Fitting a Helical Minibinder to a DUF3168 Protein

The site on this DUF3168 domain-containing protein from Actinomycetes posed a problem of mixed chemistry. An extended loop offered mostly small side chains, exposed backbone and a glutamate, while the helix beside it offered a nonpolar patch bordered by polar groups. A binder had to cover the nonpolar surface and still give the polar atoms partners to replace water.

The target sequence was: MRPPDIKQQLLAHLADILAVPAYSTRPDGPDAPVRFVRVTATGGDGRHSRVAYTVQLTIDSYAESTGRAARLAMDVDEAMHALPATPLPVTTPVTGTAPAESPDPDTTQARYTATYQLPTIIQ

The 66-residue starting binder was: SEAIRRYIRLLRRSIRQNRATARRRQARVAARGGRGDEDEDFTISFSLANIPRLTRRVRAAERALQ

A model of the two together, with the target as the first chain:
Amino acid sequence: MRPPDIKQQLLAHLADILAVPAYSTRPDGPDAPVRFVRVTATGGDGRHSRVAYTVQLTIDSYAESTGRAARLAMDVDEAMHALPATPLPVTTPVTGTAPAESPDPDTTQARYTATYQLPTIIQ
Amino acid sequence: SEAIRRYIRLLRRSIRQNRATARRRQARVAARGGRGDEDEDFTISFSLANIPRLTRRVRAAERALQ
């Protein structure tokens, strides 16, 4: 049984509810948006019960200033903890860190980062 | 319990990051004679508020480990 691709589902979900672009790889180039979120798979225990496993994701929130990136990260945090109430295959409890400023050396934008552990259901 | 220990490590790293952010931004405000803009003031307050919240999560995770 293959685990669901929660990262791809999450990208679409966050882009919709936050009204910002969401990516798995940081965009660059002249048309890259200043304000966006990035979702990276950063681990997980990989263990399964008969019906569930846990995915660990790191979410980066980029914006033009530290306060704006923090506010975007707060919106992300609220969305992440609300996931069990959505159609996505995520159950309770969602656990995570608090968003923290983590400058990206490859860009001048502000960035806030948080890590989440999502219990997911195998279809 | 390895998943809980990993979570505790992540939480402690997040505490360190929030402390570092608050300290760094406070130092910038002090270097400018005590004047921060609204953006920096929010960042300092947000980072400081996260520390007790994260500390409570560490304590809860440590209890679950026992």

All structures and outcomes described here came from computation, and none from experiment. The binder's first helix followed the target loop from T95 to E101, and its second touched both that loop and the target helix bearing T66, A70 and M74. Each mutant was made from the best design so far, the incumbent, and compared with it.

The first mutant, Q17->V, underperformed badly in silico. Q17, on the binder's first helix, had rested against target A100, whereas the valine mutant could not be placed reliably on the target. Valine is shorter and less suited to a helix, and either property may have mattered.

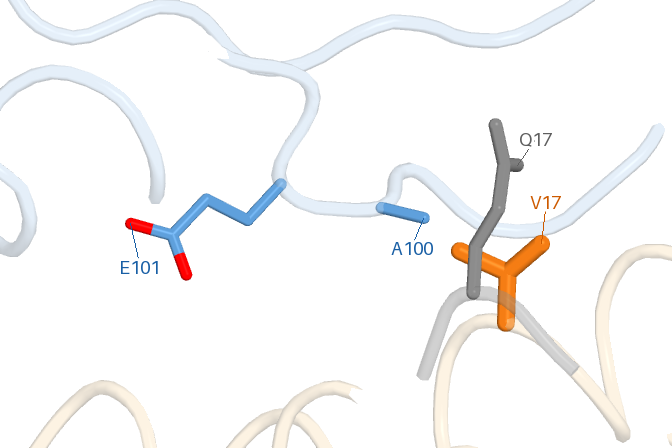
Q17->V near target A100 and E101, with the old side chain in gray, the new one in orange and target residues in blue. Each close-up shows one of several predicted models, with close polar atoms joined by dashes; the text follows the consensus of the predictions, so the two can differ.

With L11->I, computed binding went down sharply. The leucine, also on the first helix, had only grazed target G96 and T97, and the mutant had no dependable binding geometry. Such light contact did not explain so large a loss, although isoleucine's branch next to the backbone might have disturbed the helix.

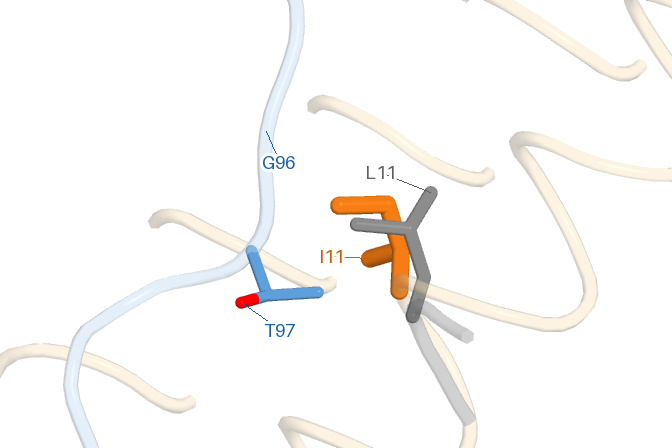
L11->I beside target G96 and T97.

F42->M, on the second helix, fell far below the incumbent in silico. The phenylalanine ring had lain against target A70, R71 and M74, and with methionine the position of the binder became uncertain. A flexible chain probably covered this patch less well than a broad, rigid ring.

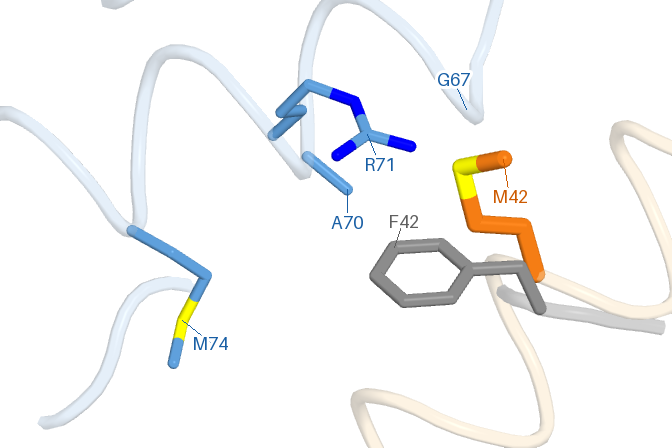
F42->M among target G67, A70, R71 and M74.

F42->L also lowered computed binding steeply. No trustworthy complex emerged to show what replaced the ring's contacts. Since leucine and methionine are both nonpolar, the patch seemed to require the size or flat shape of phenylalanine as well.

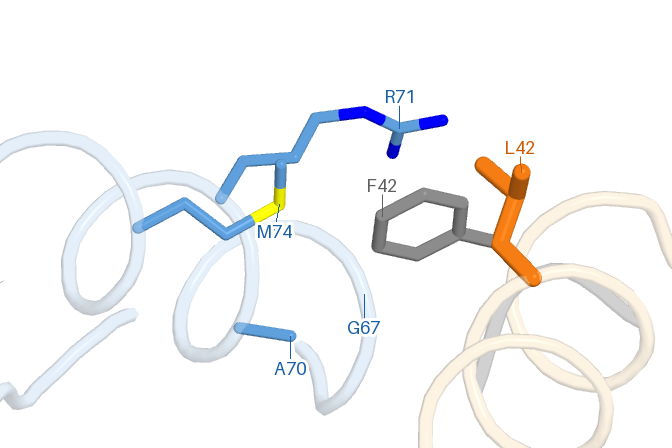
F42->L, laid onto the earlier design's pose, with target G67, A70, R71 and M74.

The N50->R mutant underperformed in silico by a wide margin. From the second helix, N50 had touched target A98 and hydrogen-bonded to the backbone of P99. The mutant found no clear placement, perhaps because arginine was too long to make the same close approach to the loop.

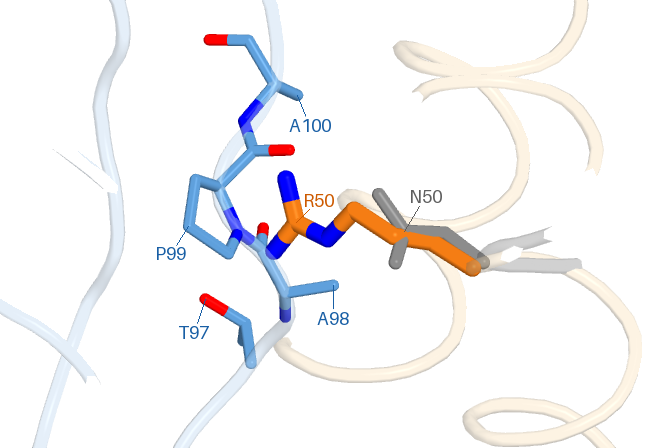
N50->R, laid onto the earlier design's pose, along target T97 to A100.

Computed binding dropped heavily with R25->T. This first-helix arginine had leaned on target T66 and formed a salt bridge with E101. Threonine offered neither its reach nor its charge, but the modelled complex was too uncertain to show whether that was the cause.

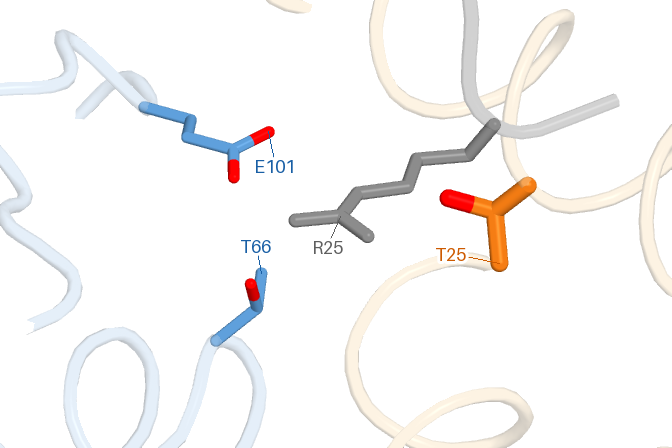
R25->T with target T66 and E101.

R25->A left computed binding about level. Alanine made no lasting contact with the target. Binder T21 gained a hydrogen bond to the backbone of target E101, while binder Q17 lost touch with target A100, and binder D39 lost its packing on target T66 and its bond to the G67 backbone. The salt bridge from position 25 thus appeared dispensable, and threonine's fault more likely lay in its branched shape, which suits a helix far less than alanine does. The starting design remained the incumbent.

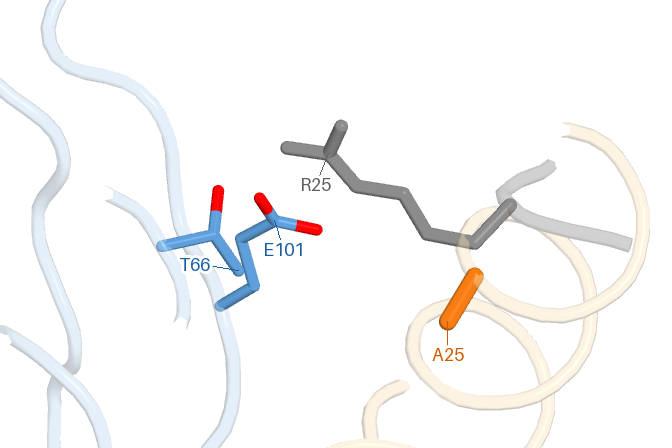
R25->A with target T66 and E101.

At the neighboring position, R24->E underperformed in silico. R24 had also formed a salt bridge with target E101, and the mutant could not be positioned with confidence. Reversing the charge presumably turned attraction into repulsion, so this result did not show whether a neutral residue would have served.

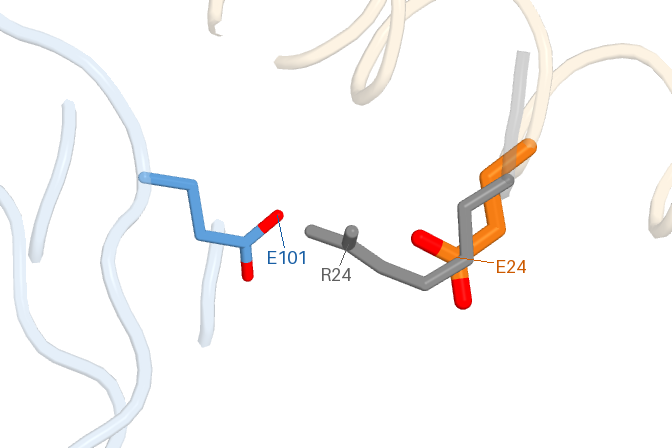
R24->E near target E101.

With S14->N, computed binding went up sharply. The serine, on the first helix, had touched target T97 and hydrogen-bonded to the backbone of A98. Asparagine kept these interactions and also packed against A98, while binder T43 gained a hydrogen bond to target Y112. The larger side chain apparently filled the space along the loop while still satisfying its backbone. This mutant became the incumbent.

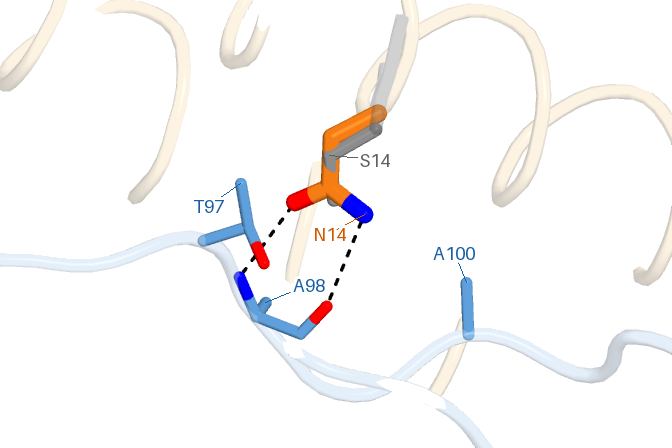
S14->N beside target T97, A98 and A100.

On that background, R25->V greatly underperformed in silico. Arginine's contacts with target T66 and E101 gave way to an ill-defined complex. Valine, like threonine, branches at the beta carbon, which supported the inference that position 25 was more sensitive to such branching than to loss of charge.

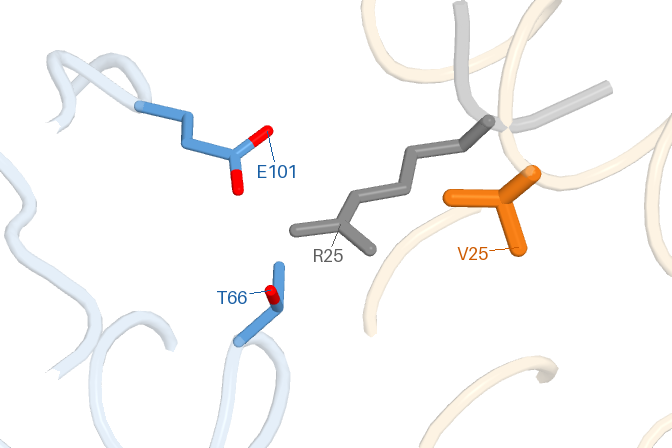
R25->V with target T66 and E101.

D39->Q brought a large fall in computed binding. From the second helix, D39 had hydrogen-bonded to target S65 and the backbone of T66, G67 and R68, and had packed on T66 and G67. The mutant had no reliable placement. A short carboxylate suits the free amide groups at the start of a helix, and the longer, neutral glutamine probably could not cap the target helix in the same way.

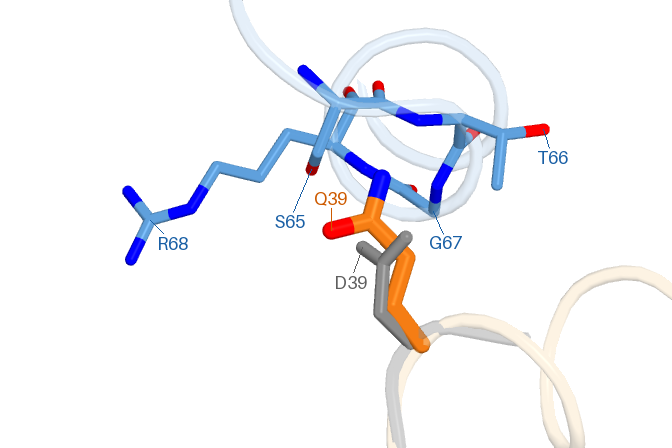
D39->Q, laid onto the earlier design's pose, at target S65 to R68.

F42->L, now in the presence of N14, underperformed severely in silico. The ring had still been covering target A70, R71 and M74, and the leucine mutant again lacked a credible complex. The better fit at the loop evidently did not compensate.

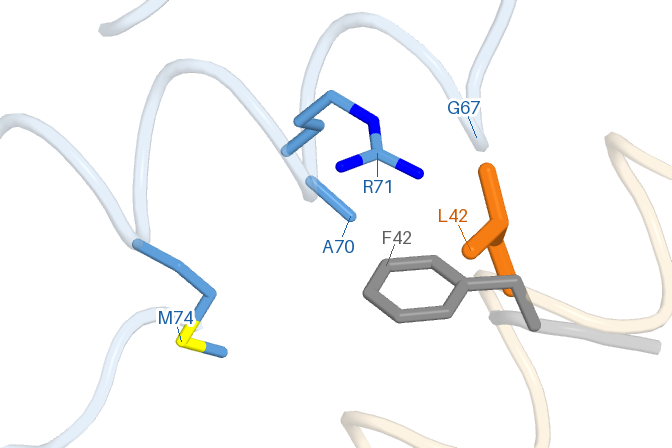
F42->L among target G67, A70, R71 and M74.

The L54->V mutant outperformed the incumbent in silico. Leucine, on the second helix, had touched target T97 and A98, whereas valine touched only A98. Binder L11 now packed on T97 and binder R57 gained a hydrogen bond to its backbone, although the bond from binder T43 to target Y112 disappeared. The smaller side chain may have let its neighbors settle closer to the loop. The new incumbent carried S14->N + L54->V.

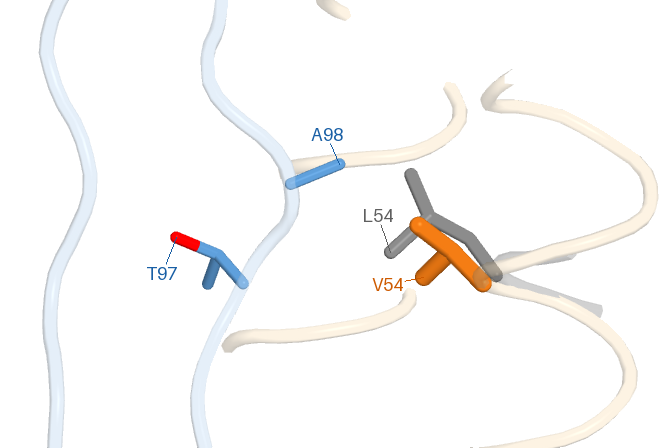
L54->V beside target T97 and A98.

T43->V made little difference to computed binding. The second-helix threonine had hydrogen-bonded to target T66, and the similarly shaped valine packed against it instead. Binder E38 gained a salt bridge with target R71, and binder D39 gained packing on target G67 but lost its bond to the T66 backbone. These exchanges seemed to balance, and the edit was not kept.

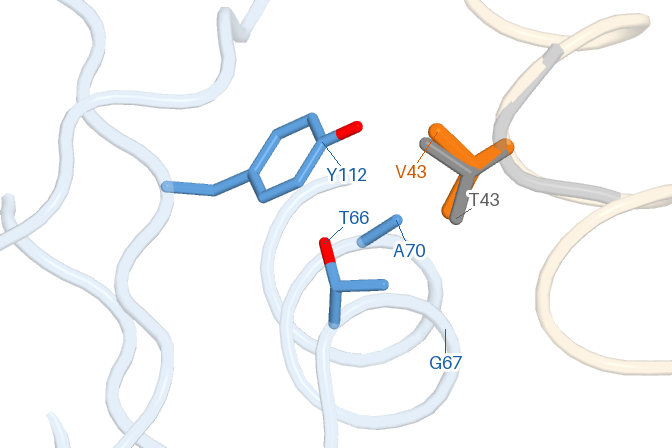
T43->V with target T66, G67, A70 and Y112.

Computed binding also held steady with D41->N. Neither residue at this second-helix position made a persistent contact with the target, which plausibly explained why the charge mattered so little. The incumbent stayed.

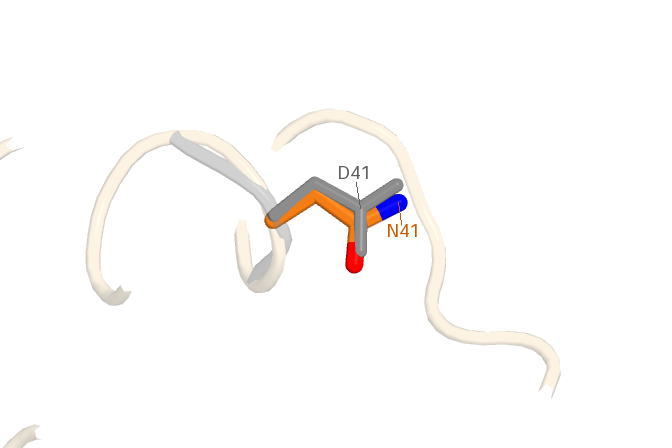
D41->N, with no target residue close enough to be drawn.

The reversion N14->S sent computed binding far down. Serine still touched target T97 and bonded to the A98 backbone, but the packing on A98 was lost, as was the bond from binder R57 to the T97 backbone. A new contact between binder N18 and target A100 did not make up for this. Asparagine's predicted advantage therefore held with either leucine or valine at position 54.

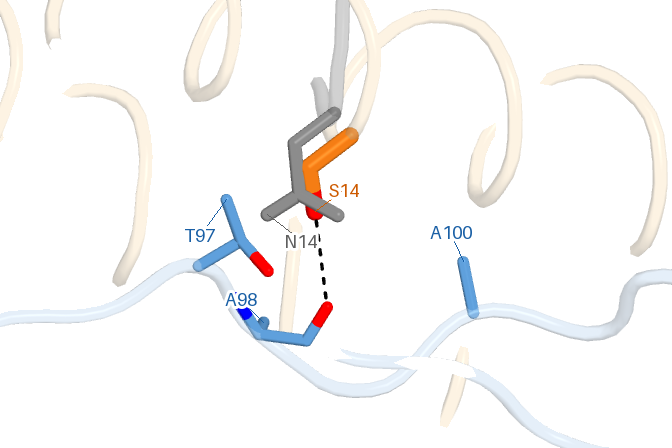
N14->S beside target T97, A98 and A100.

T21->K underperformed the incumbent greatly in silico. The first-helix threonine had rested against target E101, and the lysine mutant gave no convincing complex. Although lysine's charge complemented the glutamate, its long chain may have been crowded there or repelled by binder R24 and R25.

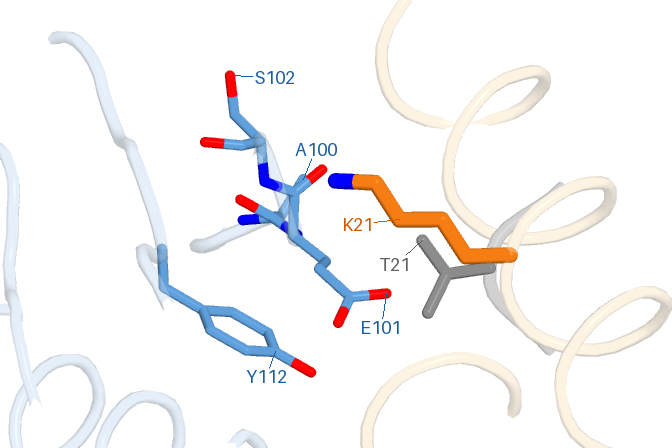
T21->K, laid onto the earlier design's pose, near target A100, E101, S102 and Y112.

The best design overall was S14->N + L54->V, which far outperformed the start in silico and had a confidently predicted interface.

Its sequence was: SEAIRRYIRLLRRNIRQNRATARRRQARVAARGGRGDEDEDFTISFSLANIPRVTRRVRAAERALQ

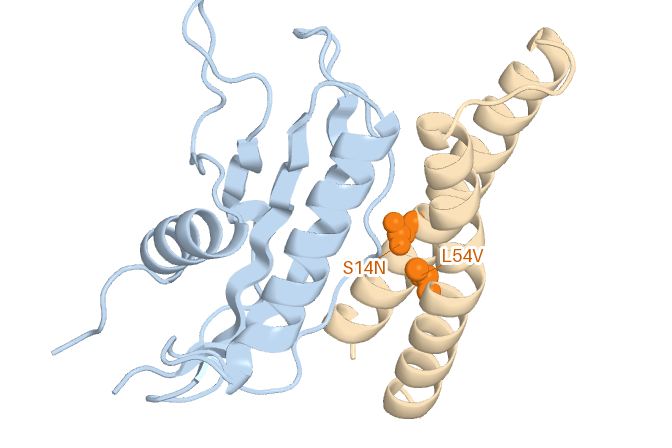
The final complex, with the target pale blue, the binder pale orange and the side chains changed from the start as orange spheres.

Along the target loop, the predictions favored compact side chains: asparagines at binder positions 14 and 50 to pair with the backbone, and valine at 54 against A98. At the target helix, they favored aspartate at binder position 39 as a cap and phenylalanine at 42 over the nonpolar patch. Binder Y7, L10, F46 and R57 also carried the modelled interface, but were never varied.

Near target E101, the predictions favored threonine over lysine at binder position 21 and arginine over glutamate at 24. They tolerated alanine at 25, asparagine at 41 and valine at 43. They disfavored beta-branched replacements at 11, 17 and 25, longer side chains at 39 and 50, serine at 14, and exchanging the ring at 42 for methionine or leucine.